# Designing a minibinder against MraZ

The surface covered by the binder lay mainly along the C-terminal helices of MraZ, a transcriptional regulator from *Mycoplasmoides gallisepticum*, and extended onto neighbouring strands and loops. The starting design, a helical minibinder of 69 residues, rested its first two helices there. All structures and binding changes described here came from computer prediction, with nothing measured at the bench.

Target sequence: MFIGNYQHNIDPKGRLSIPSKLRSLIQDSVVLSRGLDGCLELRTNQEFENYANKFLSQSNNKQQNRNYKRLLFANSLTVEIDSANRILIPANFKKMANLSKEVVIIGMGDHIELWDINAYEQFNEANFDKFNELAESMDDDH

Starting binder sequence: GDEEKRAIVEEFKRMLMRSLPQSPISRYDEYIAILKRLARNNPSVRPELEKLIRFVEEKKREKEAELAQ

Co-folded model of the target and the binder:
Amino acid sequence: MFIGNYQHNIDPKGRLSIPSKLRSLIQDSVVLSRGLDGCLELRTNQEFENYANKFLSQSNNKQQNRNYKRLLFANSLTVEIDSANRILIPANFKKMANLSKEVVIIGMGDHIELWDINAYEQFNEANFDKFNELAESMDDDH
Amino acid sequence: GDEEKRAIVEEFKRMLMRSLPQSPISRYDEYIAILKRLARNNPSVRPELEKLIRFVEEKKREKEAELAQ
């Protein structure tokens, strides 16, 4: 189970070291995926399979399930972890998440999120307002 | 209904996991106050909300310990 919050630097070539506590839970590779909110996500092979299979169990629409799986796999890549506990984030993923230098690394239980620090701060500034809106909607829905 | 409330509680969990690390201590108290109000008003998801309250309280104590040096 991935837990904790860390801040590491990515170099210009896209190398990012994985925090040792998170690294200890991963074999020799990890699946890198595009996240929904402008971050990148890391999963073990098993967790990625579990995540992909959720679409099959949640829907009776086989065409929609195939489309979701295609998009997920098209935006995912297996990357190896080197002897210095680094992964190489390809340029297209680095650009997609706007990773420039400082990366916030967040354990989310079944996956890890990688955020550019400025994107993370912008996302979090709106987050409290959204939290309040959801709370109000819960009180209004008896 | 209750399914919608449970989905919202799961969203709260994700939002808290993402936001608490960069939040000031005063924001933790704001989250706790909101969650306690919701737990009082929404019996069907009270156990889940109480679990989130304990989670935020634990993270608050950890942050306070980090700042006390």

Each round applied edits to the best binder so far, called the parent sequence, and compared the result with it. Edits were carried forward only where stated.

## Round 1: arginine 27 to methionine, leucine 38 to phenylalanine

On the binder's second helix, Arg27 lay against the target's Phe128, and Leu38 against its Ala135 and Met138. The variant was a poorer predicted binder. Both replacements kept those partners, but the binder's Asn42 lost hold of the target's Met138 and Asp139, perhaps displaced by the bulkier ring nearby.

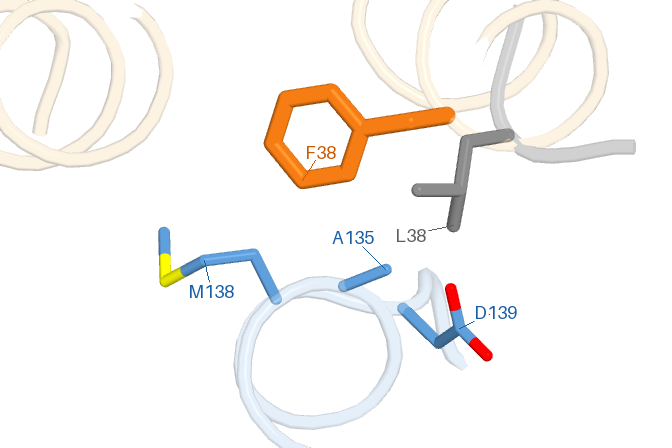
Leucine 38 to phenylalanine beside Ala135, Met138 and Asp139, with the old side chain gray, the new one orange and target residues blue. In every panel, a dashed line is a polar contact in that particular model; the discussion ignores those that don't recur across predictions.

## Round 2: arginine 27 to methionine, leucine 35 to alanine

The same edit at Arg27 was paired with one at Leu35, a second-helix residue touching the target's Phe131. This too gave a poorer predicted binder. Met27 still reached Phe128, whereas Ala35 had no stable partner, so shortening it may have left Phe131 less well covered.

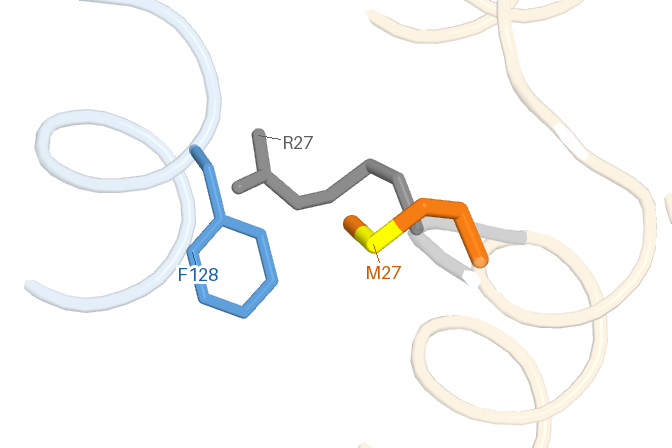
Arginine 27 to methionine beside the target's Phe128.

## Round 3: phenylalanine 12 to isoleucine, arginine 27 to phenylalanine

Phe12, on the first helix, met the target's Phe131, Leu134 and Ala135, while Arg27 met Phe128. Replacing both produced a poorer predicted binder. Phe27 stayed on Phe128, but Ile12 missed Ala135, and the binder's Leu16 came away from Phe131. Isoleucine, which branches close to the backbone, may have fitted this patch badly.

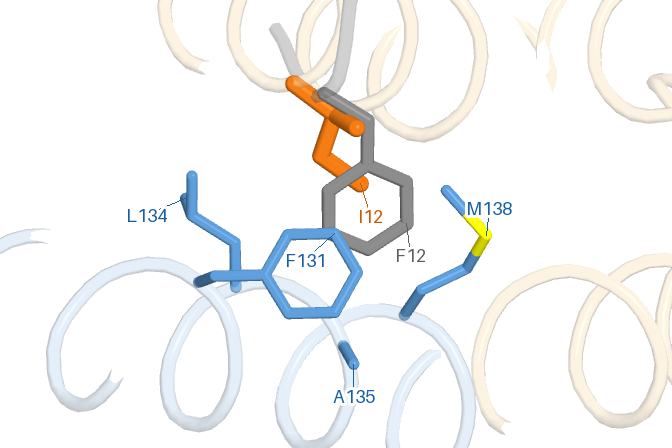
Phenylalanine 12 to isoleucine near the target's Phe131, Leu134, Ala135 and Met138.

## Round 4: leucine 16 to tyrosine, arginine 18 to leucine, serine 19 to alanine

On the first helix, Leu16 touched the target's Phe131, and Ser19 grazed Tyr120, Asn124 and Asn127. Arg18 lay on Met108 and Phe123, formed a salt bridge with Glu113 and made a backbone hydrogen bond to Tyr120. The result was a far poorer predicted binder, with no reliable placement on the target. Tyrosine may have been too large beside Phe131, but the edits could not be separated.

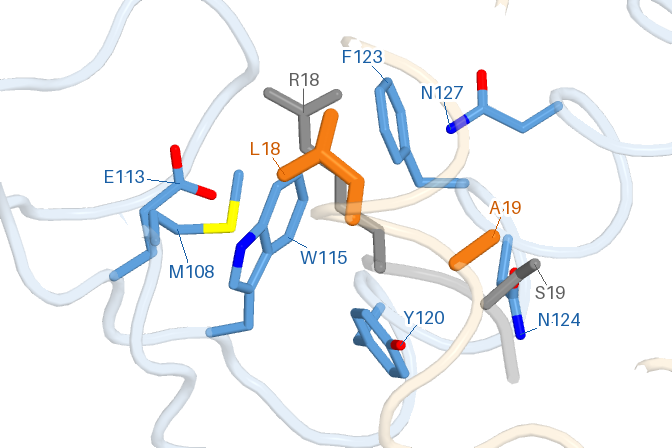
Arginine 18 to leucine and serine 19 to alanine, with target residues including Met108, Glu113, Tyr120 and Asn127.

## Round 5: serine 23 to valine, arginine 27 to glutamate, glutamate 30 to arginine

Ser23 sat in a loop without a lasting target contact, while Arg27 and Glu30 both leaned on the target's Phe128. A poorer predicted binder emerged. Arg30 kept that contact, but neither Val23 nor Glu27 engaged the target. Glutamate's shorter, acidic side chain probably covered the ring less well than Arg27 had.

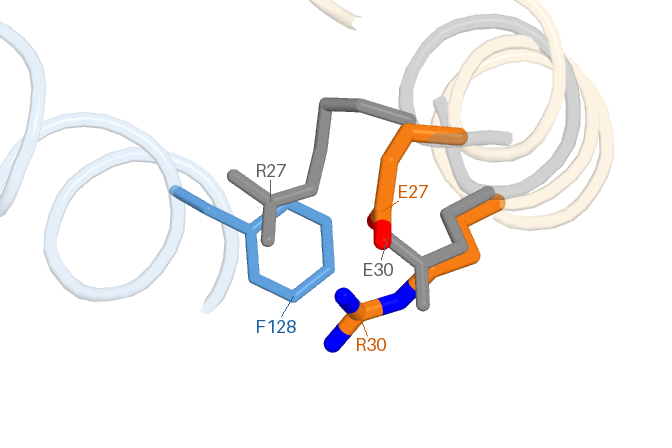
Arginine 27 to glutamate and glutamate 30 to arginine around the target's Phe128.

## Round 6: phenylalanine 12 to leucine, arginine 18 to glutamate, isoleucine 34 to alanine

Phe12 touched the target's Phe131, Leu134 and Ala135, and Arg18 its Met108, Glu113, Tyr120 and Phe123. Ile34, on the second helix, touched Phe128 and Phe131. The variant was a better predicted binder and became the parent sequence.

Leu12 kept all three partners, Glu18 left the interface, and Ala34 only brushed Phe131 and Asn132. The binder shifted, bringing its Pro21 and Gln22 onto the target's Met108. Smaller side chains may have let it settle differently, though no single edit could be credited.

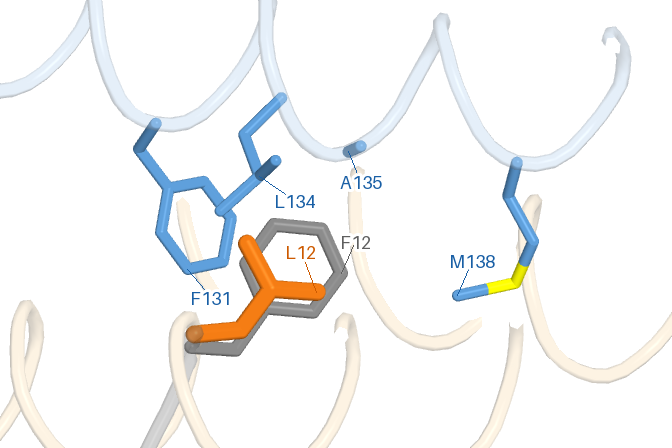
Phenylalanine 12 to leucine near the target's Phe131, Leu134, Ala135 and Met138, with the old binder laid onto the new pose.

## Round 7: leucine 16 to arginine, tyrosine 31 to phenylalanine

Leu16 and the second helix's Tyr31 both rested on the target's Phe131, and Tyr31 also touched Phe128. Together the edits made a far poorer predicted binder, whose position was uncertain. Burying a charge against Phe131 seemed the likelier cause, although losing the tyrosine hydroxyl could also have mattered.

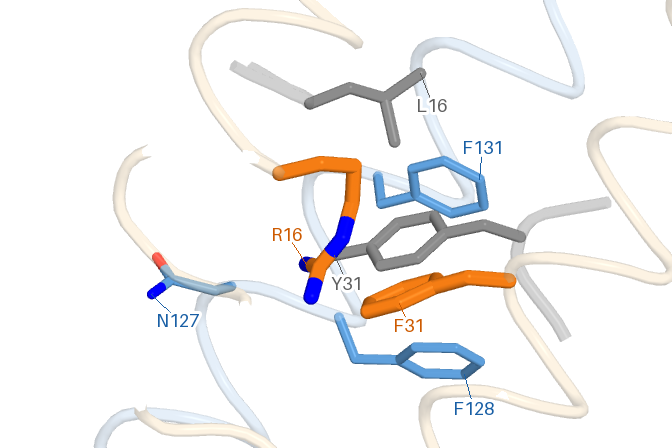
Leucine 16 to arginine and tyrosine 31 to phenylalanine near the target's Asn127, Phe128 and Phe131.

## Round 8: serine 19 to alanine, tyrosine 31 to leucine

Ser19 lay against the target's Asn127, and Tyr31 spanned Phe128 and Phe131. This variant was also a far poorer predicted binder. Ala19 lost its partner, while Leu31 still touched both rings. Tyrosine's broad face or serine's hydroxyl may have been missed, but the contacts did not explain so large a drop.

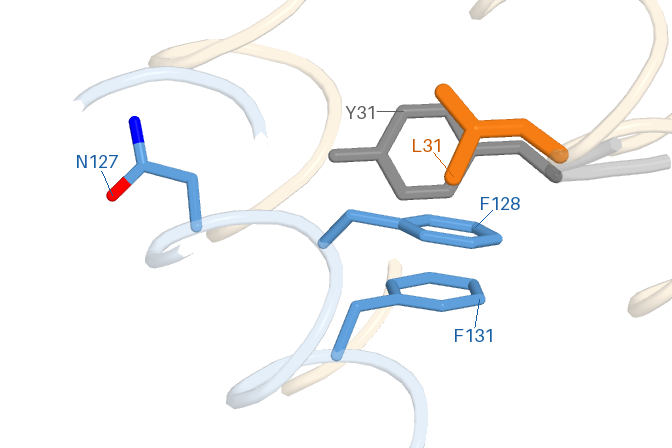
Tyrosine 31 to leucine beside the target's Asn127, Phe128 and Phe131.

## Round 9: leucine 35 to isoleucine, leucine 38 to glutamate

Leu35 contacted the target's Phe131, and Leu38 its Ala135. Changing them left a far poorer predicted binder that could not be placed with confidence. Glu38 may have been repelled by the target's nearby Glu136 and Asp139, and isoleucine may have fitted less well against Phe131.

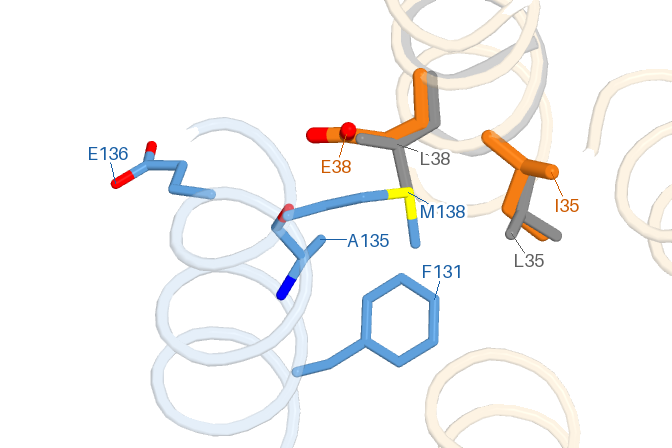
Leucine 35 to isoleucine and leucine 38 to glutamate near the target's Phe131, Ala135, Glu136 and Met138, with the variant laid onto the parent sequence's pose.

## Round 10: glycine 1 to serine, asparagine 42 to histidine

Gly1 had no consistent partner, and Asn42, in the loop after the second helix, touched the target's Met138. As a predicted binder, the variant was about level with the parent sequence, which was retained. Ser1 stayed free, while His42 kept Met138 and hydrogen-bonded to Asp139. A bond at this edge, probably competing with water, may have been worth little.

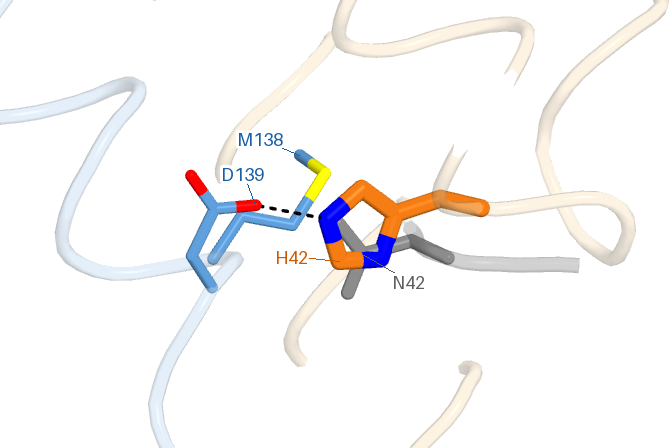
Asparagine 42 to histidine beside the target's Met138 and Asp139.

## Round 11: proline 24 to phenylalanine, glutamate 30 to glutamine

Pro24, in the loop between the first two helices, touched the target's Asn124, and Glu30 touched Phe128. The pair yielded a poorer predicted binder. Phe24 reached Asn5 and Tyr120 instead, Gln30 stayed on Phe128, and the binder's Gln22 traded a backbone hydrogen bond to Asn124 for a bond to Glu113. Proline's rigidity may have helped shape the loop.

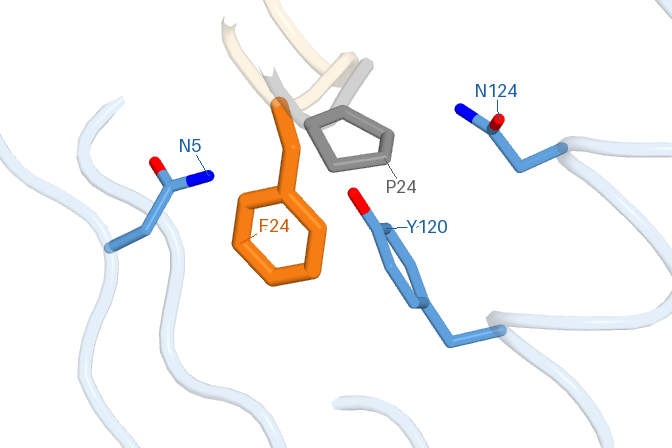
Proline 24 to phenylalanine near the target's Asn5, Tyr120 and Asn124.

## Round 12: leucine 16 to valine, tyrosine 31 to leucine

Leu16 and Tyr31 shared the target's Phe131, with Tyr31 also covering Phe128. The outcome was a far poorer predicted binder with no dependable pose. Both replacements were hydrophobic but smaller, which suggested that shape mattered here as well as greasiness.

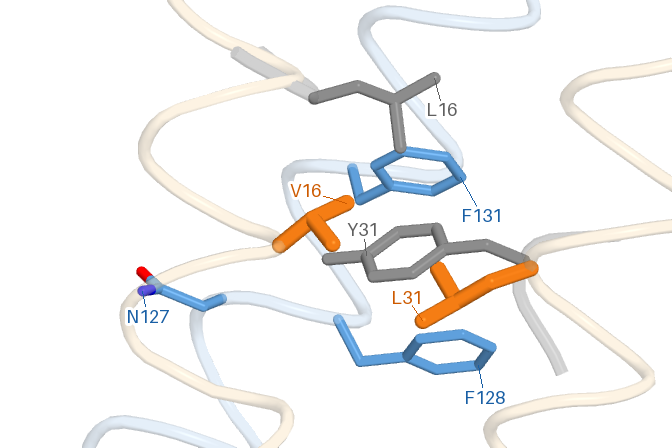
Leucine 16 to valine and tyrosine 31 to leucine near the target's Asn127, Phe128 and Phe131.

## Round 13: valine 9 to methionine, glutamate 30 to histidine

Val9, on the first helix, made only glancing contact with the target's Met138, while Glu30 rested on Phe128. These edits gave a far poorer predicted binder, without a trustworthy model of the complex. The modest original contacts did not account for this.

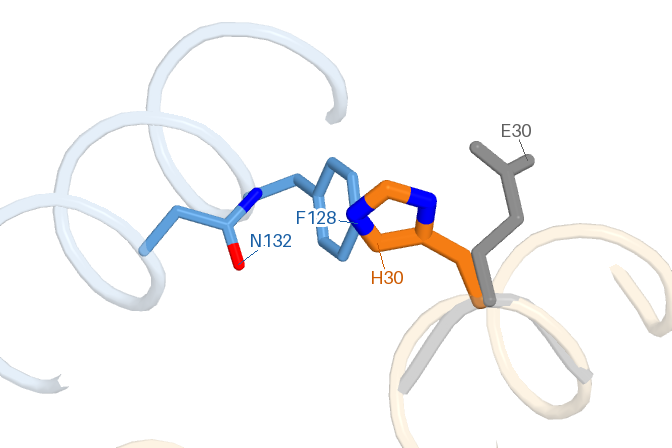
Glutamate 30 to histidine near the target's Phe128 and Asn132, with the variant laid onto the parent sequence's pose.

## Round 14: glutamate 11 to serine, leucine 38 to lysine

Glu11, on the first helix, lay against the target's Leu134, and Leu38 against Ala135. The variant was neither a better nor a poorer predicted binder, and the parent sequence stayed. Ser11 scarcely reached Leu134, while Lys38 kept Ala135 and formed salt bridges with Glu136 and Asp139. Lysine appeared compatible with this acidic edge, though a gain and a loss might have cancelled.

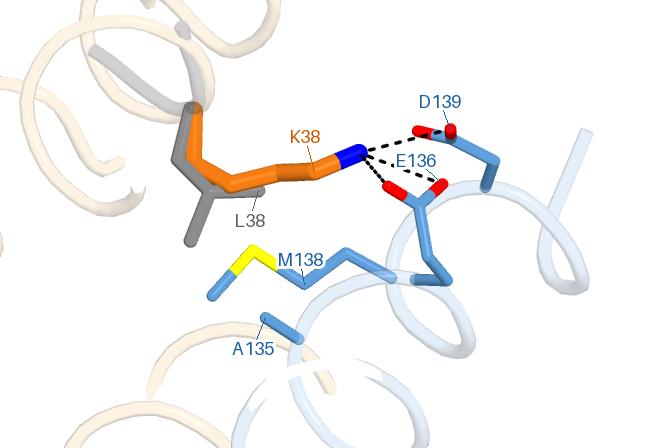
Leucine 38 to lysine among the target's Ala135, Glu136, Met138 and Asp139.

## Round 15: glutamate 66 to alanine, leucine 67 to glutamine

On the third helix, Glu66 touched the target's Ile3 and hydrogen-bonded to the backbone of Gly4, while Leu67 had no regular partner. The edits produced a better predicted binder, which became the parent sequence.

Ala66 kept Ile3 and made a backbone hydrogen bond to the target's Lys21. Gln67 lay against Gly4 and Asn5 and bonded to the Asn5 backbone, which a leucine side chain cannot do. The binder's Gln22 also gained bonds to Asn5 and Glu113. The two edits may jointly have secured the binder against the target's N-terminal segment.

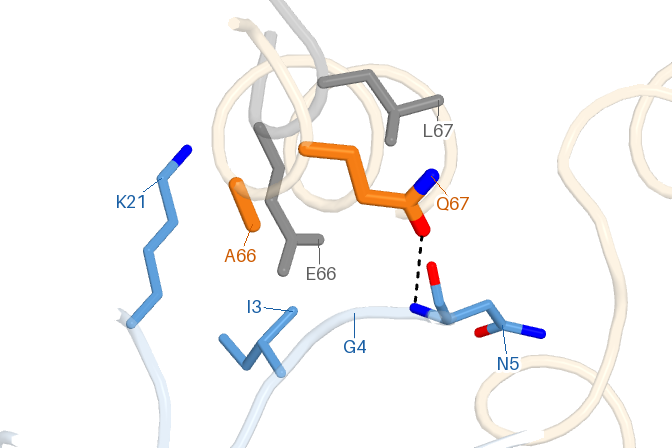
Glutamate 66 to alanine and leucine 67 to glutamine near the target's Ile3, Gly4, Asn5 and Lys21.

## Round 16: glutamine 22 to tyrosine, lysine 36 to glutamine

Gln22, at the end of the first helix, touched the target's Met108 and Phe123, hydrogen-bonded to Glu113, and made backbone bonds to Asn5 and Tyr120. Lys36, on the second helix, had no stable target contact. A better predicted binder resulted and took over as the parent sequence.

Tyr22 preserved all those interactions and added packing against Ile106, Glu113 and Trp115. Its ring suited this largely hydrophobic pocket, and its hydroxyl could satisfy the glutamate. Since Gln36 stayed off the interface, tyrosine was the likelier contributor, though it was not tested alone.

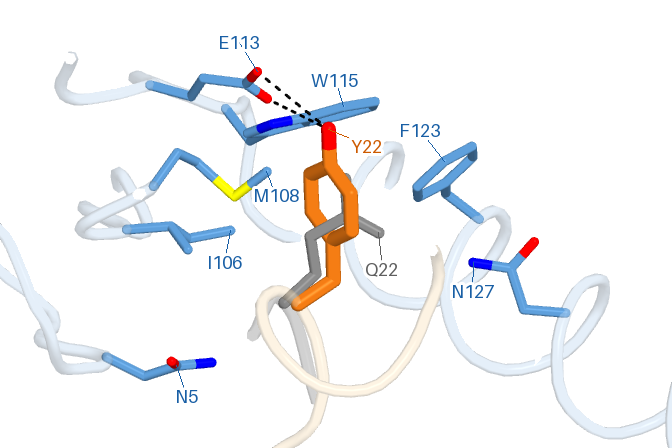
Glutamine 22 to tyrosine among target residues including Ile106, Met108, Glu113, Trp115 and Phe123.

## Round 17: serine 19 to leucine, glutamate 30 to arginine

Ser19 touched the target's Asn127, and Glu30 its Phe128. The variant was a poorer predicted binder. Both contacts survived, and Arg30 added a salt bridge with Glu125. However, the binder's Arg27 lost Phe128 and its hydrogen bond to the Asn124 backbone, so the two arginines may have competed for space.

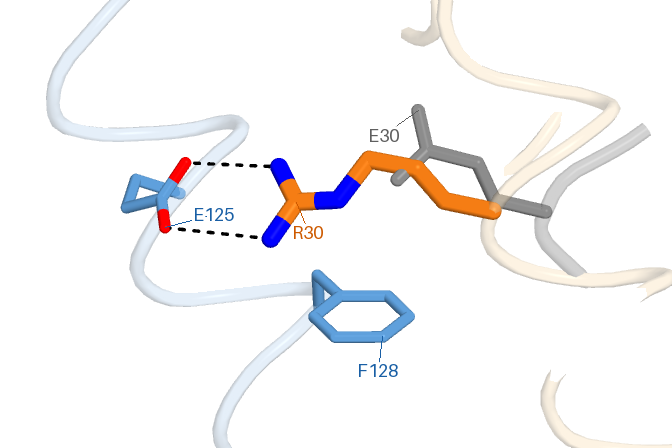
Glutamate 30 to arginine beside the target's Glu125 and Phe128.

## The final design

The best design came from round 16 and combined the edits of rounds 6, 15 and 16. It was a far better predicted binder than the starting design, with a confidently modelled interface.

Final binder sequence: GDEEKRAIVEELKRMLMESLPYSPISRYDEYIAALQRLARNNPSVRPELEKLIRFVEEKKREKEAAQAQ

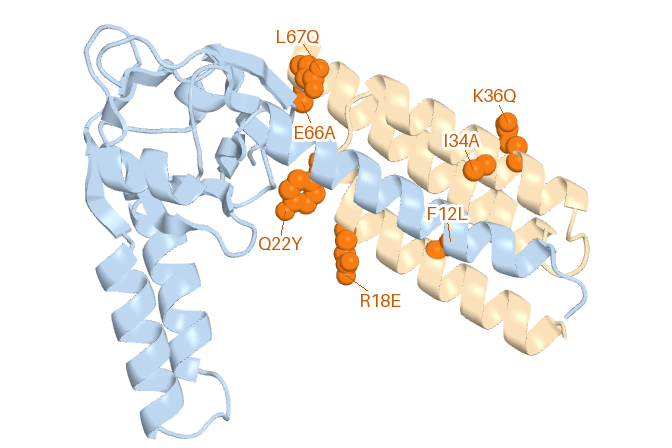
The final complex, with the target pale blue, the binder pale orange and side chains that differ from the start as orange spheres.

## What the target wanted from a binder

The predictions favored a close hydrophobic fit around the target's Phe131, supplied by the binder's Leu12, Leu16, Tyr31 and Leu35. The binder's Ile8, Met15 and Leu38 extended that cover across Leu134, Ala135 and Met138, while its Arg27 and Glu30 rested on Phe128. Beyond this core, the favored design put a tyrosine at position 22 into the pocket lined by the target's Ile106, Met108, Glu113, Trp115 and Phe123. It also paired a small residue at 66 with a hydrogen-bonding one at 67, against the target's N-terminal segment.

Because edits always came in groups, the cautions were inferences. Every variant that altered binder position 16 or 31 was a far poorer predicted binder, and replacing Ser19, Arg27, Glu30 or Leu35 always accompanied a loss. Position 38, beside the target's acidic edge, appeared to tolerate lysine but not glutamate. Extra salt bridges or hydrogen bonds at the rim did not reliably improve the predictions.